Nanobody mutations against an Afifella DUF1902 protein

The target is a DUF1902 domain-containing protein from an unclassified Afifella, possibly just one domain of it. The structures and binding effects described here are all model predictions, not lab measurements.

Target: MTESSTHSIEITADWDPEARVWVAVSEDVPGLVVEARSVDTLVAEIEALIPQLLRANGHHSDAPAGIEYHLTAHVRSTLSAAA

Starting nanobody: QVQLQESGGGLVMTGGSLRLSCAVSGRTDSVYAMAWFRQAPGKEREFVSGMSWSSGYTYSADSVKDRFTISRDKTKNTVYLQMNSLKPEDTAVYYCAAAKKSRFILLGVESEYDYWGQGTQVTVSS

The predicted pose of the binder on its target:
Amino acid sequence: MTESSTHSIEITADWDPEARVWVAVSEDVPGLVVEARSVDTLVAEIEALIPQLLRANGHHSDAPAGIEYHLTAHVRSTLSAAA
Amino acid sequence: QVQLQESGGGLVMTGGSLRLSCAVSGRTDSVYAMAWFRQAPGKEREFVSGMSWSSGYTYSADSVKDRFTISRDKTKNTVYLQMNSLKPEDTAVYYCAAAKKSRFILLGVESEYDYWGQGTQVTVSS
């Protein structure tokens, strides 16, 4: 296999203030939803899923150098302080 | 201990529309995701559309994503499937499914879902 083995997965996480969890999704892995109470846990869950994500996308190449992922986390909040 | 009851199925002409409902009862606080699956005679059950219950993130199969829309009403504990531009190949028994709380889910994977309704028949005639 002479094709590049590096594949970048874009993952976006948003804080859900009602559920009090981070919710991570990816257009590169349709249908994936990961929820975690902290970014550290979110990262751990994503990294545990990487081998499964490789196989789900049909990549059966031996030992790719690795899968790169980008996690972008957003918090949108409104402060009620007198402004 | 989640109970699911589908409704809204029936006979509709090609090009028509239909809205399915799925009432969720029991331990509704344990539901993490909801989905619709369908099974045509002689075929494997296949994913149609699903959503995260808390965040509202949705994902639909490519064959229906421009025509079907999943939605929810948290106050009624109800999930809907709006089906537009129906085709004969959409004829199937449609099942509502729910997944228990989990750290992650692949919305399109049948084995992720723990609770299932009994199904509602949708028939699309030429």
């Amino acid at each position: 296999m002479t094709e590049s083995s590096t594949h970048s997965i874009e993952i976006t996480a948003d804080w859900d203030p009602e559920a009090r969890v981070w919710v991570a999704v990816s257009e590169d892995v349709p249908g994936l939803v990961v929820e975690a109470r902290s970014v550290d846990t979110l990262v751990a869950e994503i990294e545990a899923l990487i081998p499964q994500l490789l196989r789900a996308n049909g990549h059966h190449s031996d030992a790719p150098a690795g899968i790169e992922y980008h996690l972008t986390a957003h918090v949108r909040s409104t402060l009620s302080a007198a402004a | 201990q989640v109970q699911l009851q589908e409704s809204g199925g029936g006979l509709v002409m090609t090009g028509g529309s239909l809205r399915l409902s799925c009432a969720v009862s029991g331990r509704t606080d344990s539901v993490y995701a909801m989905a619709w699956f369908r099974q045509a005679p002689g075929k494997e059950r296949e994913f149609v559309s699903g959503m995260s219950w808390s965040s509202g993130y949705t994902y639909s199969a490519d064959s229906v994503k421009d025509r079907f829309t999943i939605s929810r009403d948290k106050t009624k504990n109800t999930v809907y499937l709006q089906m537009n531009s129906l085709k004969p190949e959409d004829t199937a028994v449609y099942y509502c499914a729910a997944a228990k709380k989990s750290r992650f889910i692949l919305l399109g994977v049948e084995s992720e879902y723990d609770y299932w309704g009994q199904g509602t028949q949708v028939t699309v005639s030429s």

Numbering is sequential along each chain, not by an antibody scheme. The nanobody's CDR3 lies along a target strand, with Arg103, Ile105 and Leu107 making backbone hydrogen bonds to target Glu35, Val33 and Gly31. CDR2 covers target Val23, Val25, Pro30, Gly31 and Val33 and hydrogen bonds to Glu35, which CDR1 also touches. Each mutant is built on and compared with the template, the best design so far.

1. Y32K+R103K. Binder Tyr32 in CDR1 rests on target Glu35, while binder Arg103, besides its backbone bond, forms a salt bridge with target Glu45. Predicted binding is about unchanged. Lys32 has no steady contact, and Lys103 only leans on Glu45, suggesting that the lost interactions are dispensable here.

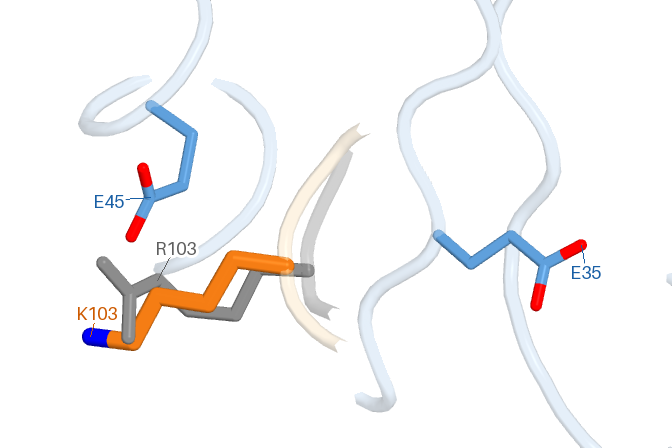
R103K near target Glu35 and Glu45, with the old side chain gray, the new one orange and target residues blue. These views use one predicted model apiece and draw its polar contacts as dashes; the text follows the consensus of the predictions, so the two can differ.

2. Y57W. Binder Tyr57 in CDR2 covers target Val25 and Val33. The mutant is about as likely to bind, by the model. Tryptophan covers the same valines, so its larger ring seems to add little, although binder Ser55 gains a hydrogen bond to target Glu35.

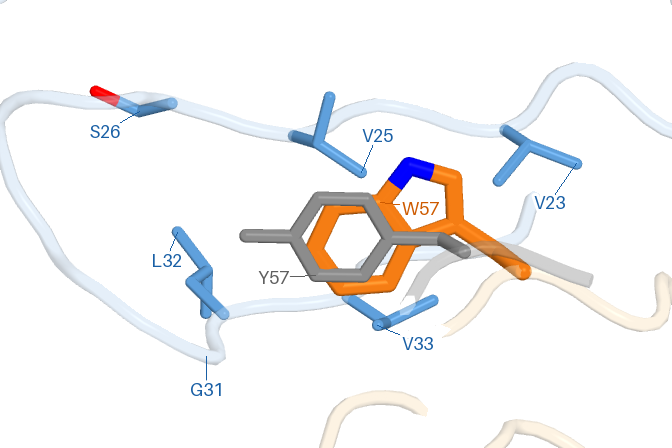
Y57W with target Val23, Val25 and Val33.

3. I105T. Binder Ile105 meets target Val33 through both backbone and side chain. The mutation is predicted to leave binding much as it is. Threonine loses the packing but keeps the backbone bond, which may be the more important part.

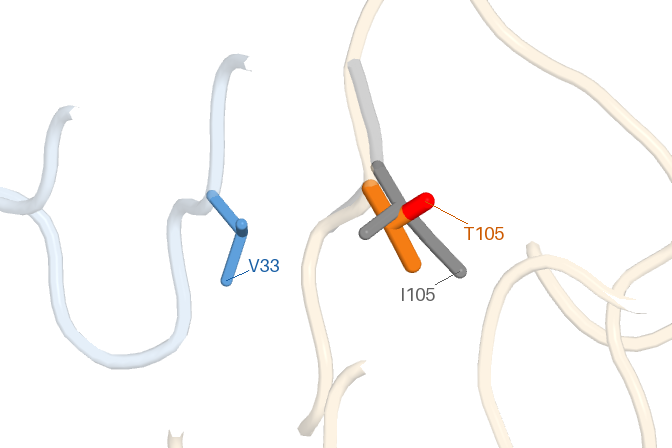
I105T beside target Val33.

4. R103G. Binder Arg103 has its backbone bond to target Glu35 and its salt bridge to Glu45. The mutant is a better predicted binder and becomes the template. Glycine keeps only the backbone bond. The contacts don't explain the gain, but glycine's freedom may let the loop settle more comfortably against the strand.

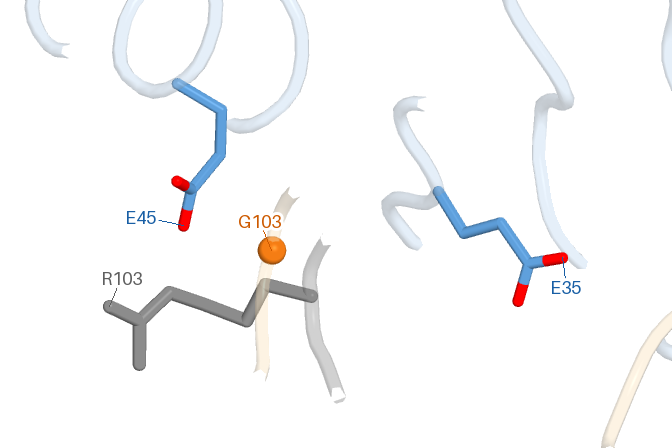
R103G with target Glu35 and Glu45.

5. I105A. In this template, binder Ile105 holds target Val33 by its backbone bond alone. The change is predicted to weaken binding. Alanine retains that bond, so the cause may be conformational: isoleucine and threonine are both beta-branched and favor an extended strand, whereas alanine prefers a helix.

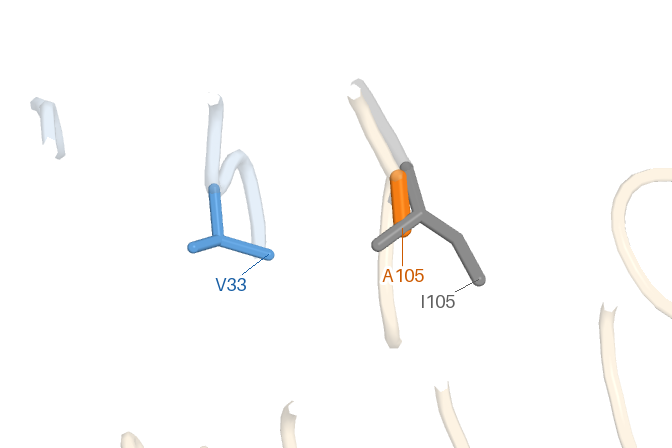
I105A beside target Val33.

6. Y59N. Binder Tyr59 in CDR2 lies over the target loop at Pro30 and Gly31. With asparagine, the nanobody is less likely to bind, by the model. Only the Gly31 contact remains. Aromatic rings stack well on proline, and a small amide is probably a poor substitute.

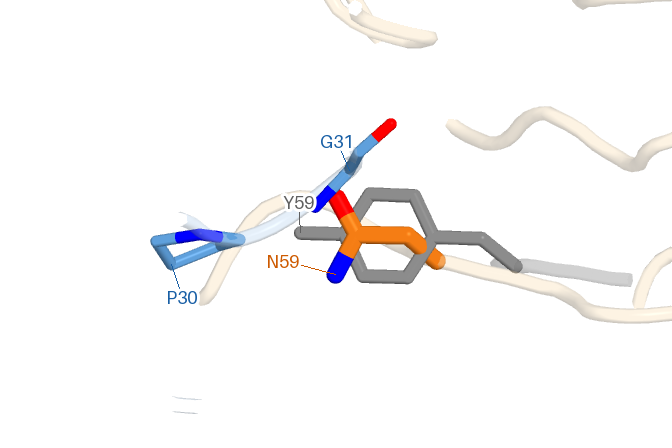
Y59N at target Pro30 and Gly31.

7. Y32V+F104Y. Binder Tyr32 now just grazes target Val33, Val34 and Glu35, while binder Phe104 sits on target Val34 and Leu49. This mutant is a poorer predicted binder. Val32 has no steady contact, and Tyr104 keeps both partners and adds target Leu32. The pair alone cannot show which mutation is responsible.

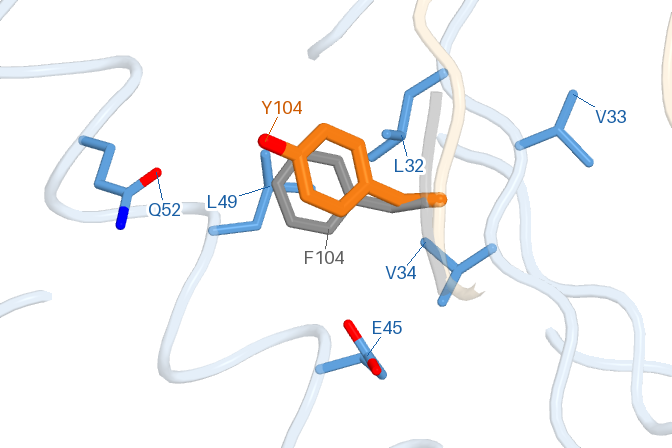
F104Y among target Leu32, Val34 and Leu49.

8. K101P+G103R. Binder Lys101 has no steady target contact, and binder Gly103 bonds to the backbone of target Glu35. Together the mutations are predicted to weaken binding. Arg103 restores the Glu45 salt bridge but lacks the backbone bond, and binder Phe104 picks up target Leu32. That fits the earlier preference for glycine, though Pro101, which makes no steady contact, could also strain the loop.

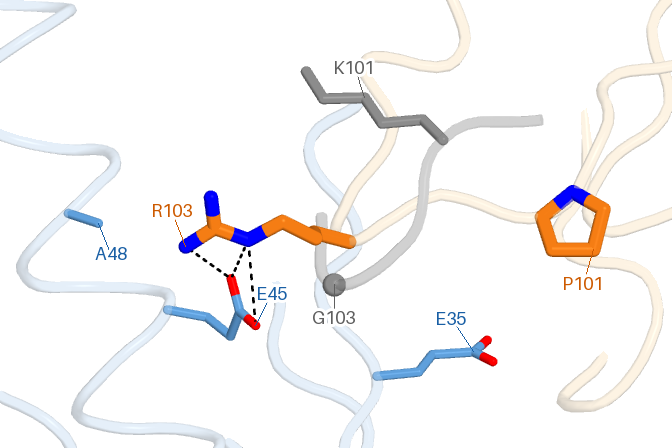
G103R and K101P, with target Glu35, Glu45 and Ala48.

9. Y59H+I105K. Binder Tyr59 covers target Pro30 and Gly31, and binder Ile105 pairs with target Val33. The model makes this mutant far less likely to bind. Those contacts all survive, and Lys105 even reaches target Leu49, so lost contacts are not the explanation. A charge near hydrophobic surface, lost beta-branching or the smaller, more polar ring at 59 could each contribute.

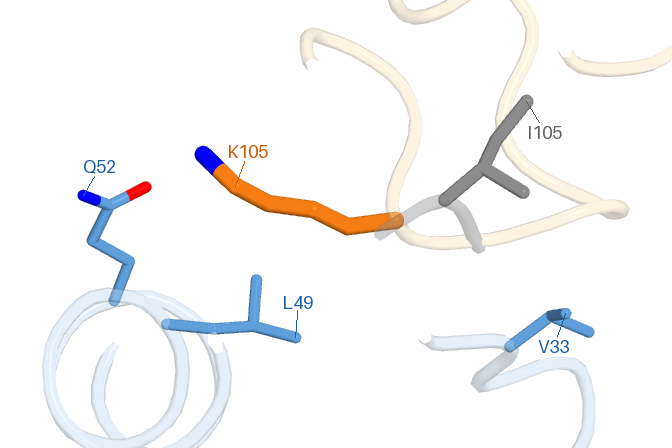
I105K with target Val33, Leu49 and Gln52.

10. S52T+G108N. Binder Ser52 hydrogen bonds to target Glu35, and binder Gly108 has no steady contact. The pair is predicted to strengthen binding, and both mutations enter the template. Thr52 keeps the hydrogen bond and, with its extra methyl, packs against target Val33 and Glu35. Asn108 bonds to the backbone of target Pro30, and binder Phe104 gains target Leu32. Either mutation, or both, could account for the improvement.

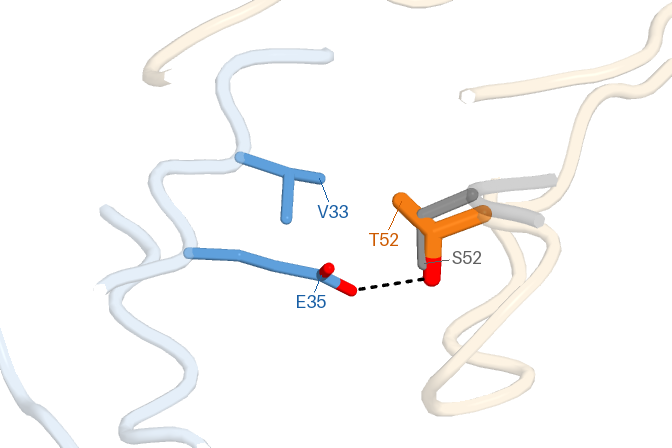
S52T between target Val33 and Glu35.

11. F104Y. Binder Phe104 occupies a hydrophobic patch of target Leu32, Val34 and Leu49. Alone, this mutation makes little difference to predicted binding. Tyrosine keeps all three contacts and adds a hydrogen bond to target Gln52, which may only repay the cost of taking its hydroxyl out of water. This points toward Y32V as the problem in mutant 7, though the template has changed since.

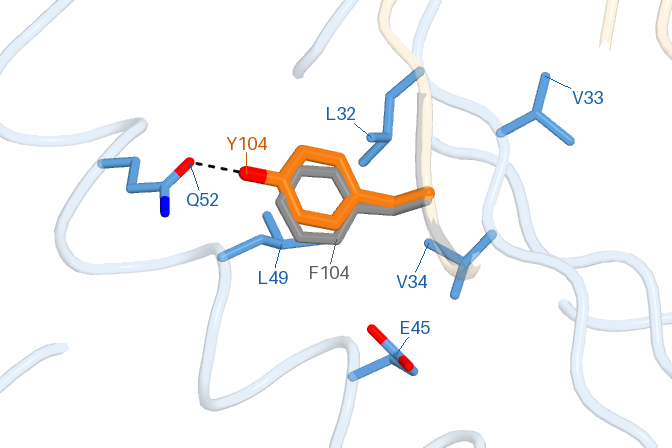
F104Y with target Leu32, Val34, Leu49 and Gln52.

12. S54G+N108R. Binder Ser54 brushes target Ala19 and Glu35, and binder Asn108 bonds to the backbone of target Pro30. The result is a poorer predicted binder. Arg108 keeps that bond and adds packing on Pro30, but Gly54 only skims Ala19, and binder Tyr32 loses a hydrogen bond to the Glu35 backbone. A looser fit around Glu35 is plausible, though neither mutation is isolated.

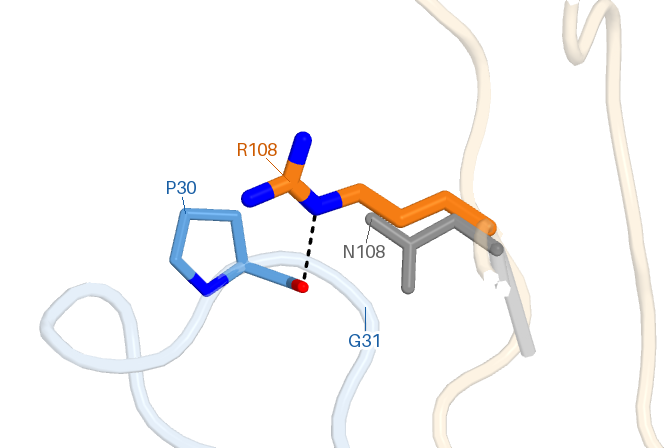
N108R beside target Pro30 and Gly31.

13. Y32F. Binder Tyr32 rests on target Glu35 and hydrogen bonds to its backbone. By the model, the mutant is about equally likely to bind. Phenylalanine keeps the packing without the bond, so the hydroxyl appears optional.

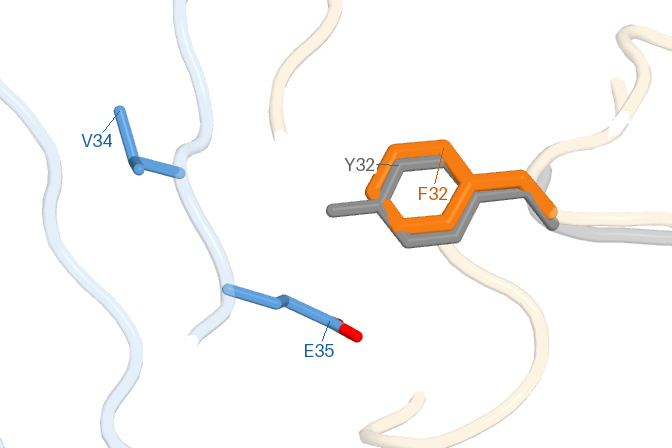
Y32F near target Val34 and Glu35.

14. Y57N. Binder Tyr57 now spans target Val23, Val25 and Val33. Asparagine here is predicted to weaken binding. It still touches Val23 and Val33 but misses Val25. With tryptophan tolerated, this valine-rich face seems to need a broad, mostly nonpolar side chain.

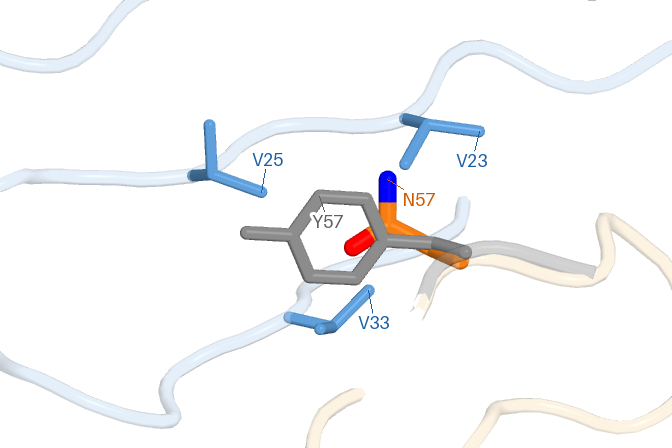
Y57N over target Val23, Val25 and Val33.

15. L106I+L107N. Binder Leu106 contacts target Leu32 and Leu53, while binder Leu107 bonds to the backbone of target Gly31 and packs on Val33. This mutant is a much poorer predicted binder. The CDR3 pairing slips by one residue: Ile106 takes over the Gly31 bond, Phe104 bonds to Val33, and Asn107 hardly reaches the target. Binder Gly103 loses target Glu35, and Phe104 leaves target Leu32 and Val34. The leucines probably help set the strand register, though their separate roles are unresolved.

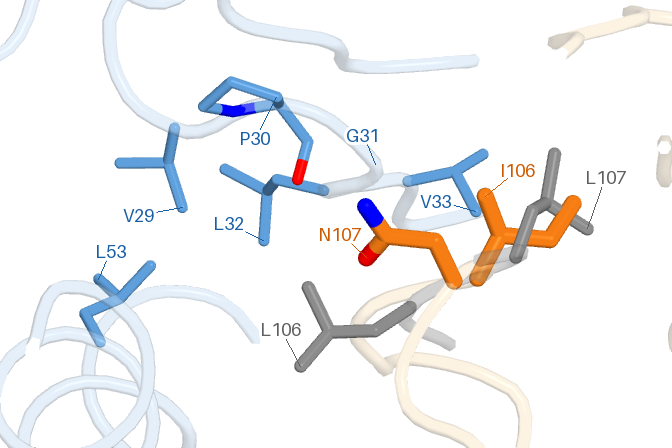
L106I and L107N with target Gly31, Leu32, Val33 and Leu53.

16. Y59F. Binder Tyr59 lies on target Pro30 and Gly31. Predicted binding stays roughly level. Phenylalanine keeps both contacts, which, set against the asparagine result, suggests that the ring matters more than the hydroxyl.

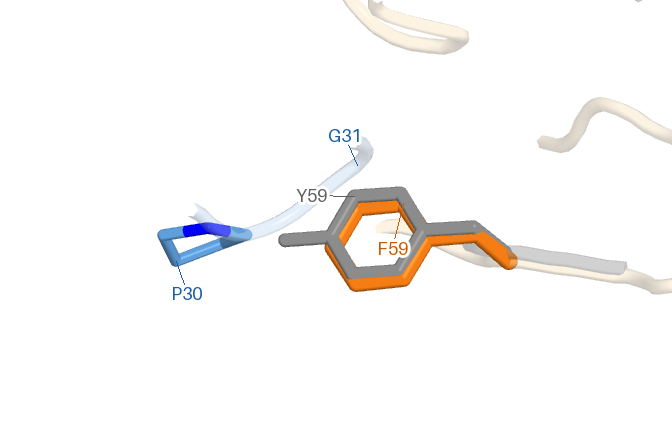
Y59F over target Pro30 and Gly31.

17. F104W. Binder Phe104 contacts target Leu32, Val34 and Leu49. The mutant is more likely to bind, by the model, and takes over as the template. Tryptophan keeps those partners and extends to target Gln52 and Leu53. Its larger ring probably fills the space between strand and helix better than phenylalanine or tyrosine does.

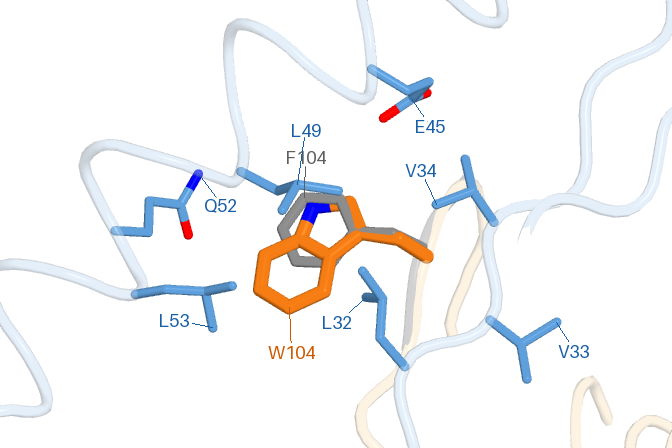
F104W among target Leu32, Val34, Leu49, Gln52 and Leu53.

18. S111G. Binder Ser111 in CDR3 has no steady target contact. The mutation is predicted to be about neutral and is not kept. Glycine makes no steady contact either, consistent with a position outside the interface.

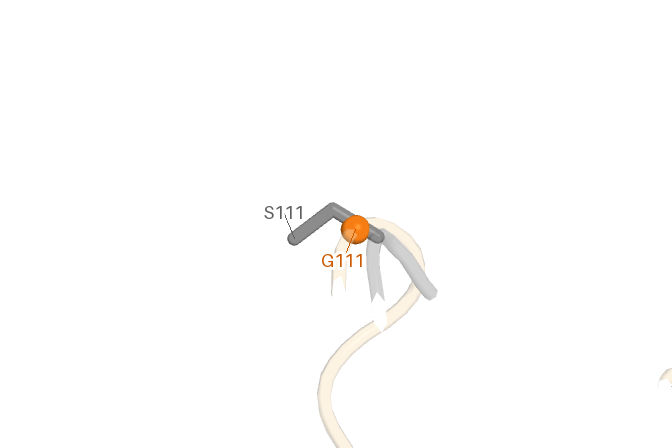
S111G, with no target residue close enough to draw.

The best design overall is mutant 17, carrying S52T+R103G+F104W+G108N. It is a far better predicted binder than the start, and the model is confident in its interface.

Final nanobody: QVQLQESGGGLVMTGGSLRLSCAVSGRTDSVYAMAWFRQAPGKEREFVSGMTWSSGYTYSADSVKDRFTISRDKTKNTVYLQMNSLKPEDTAVYYCAAAKKSGWILLNVESEYDYWGQGTQVTVSS

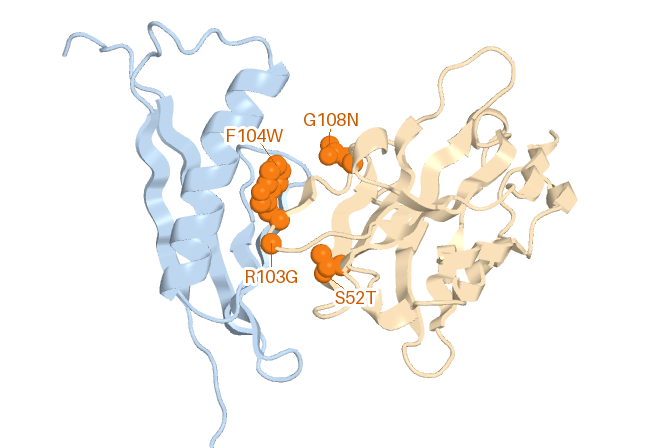
The final complex, with the target pale blue, the binder pale orange and side chains that differ from the start as orange spheres.

For this target, the predictions favor a CDR3 that pairs with the strand, with backbone bonds from binder positions 103, 105 and 107 to target Glu35, Val33 and Gly31. They favor glycine over arginine at 103, a beta-branched residue at 105, and retaining the leucines at 106 and 107. At 104, tryptophan does best on the patch formed by target Leu32, Val34, Leu49, Gln52 and Leu53.

In CDR2, they favor aromatic rings at 57, over the target's valines, and at 59, over its Pro30 and Gly31. Binder Thr52, Ser55 and Tyr32 hydrogen bond to target Glu35, although phenylalanine also serves at 32. Thr52 and Asn108 are supported only as a pair. The predictions argue against asparagine at 57 or 59, alanine at 105, changes that shift the CDR3 register, and chasing the salt bridge to target Glu45.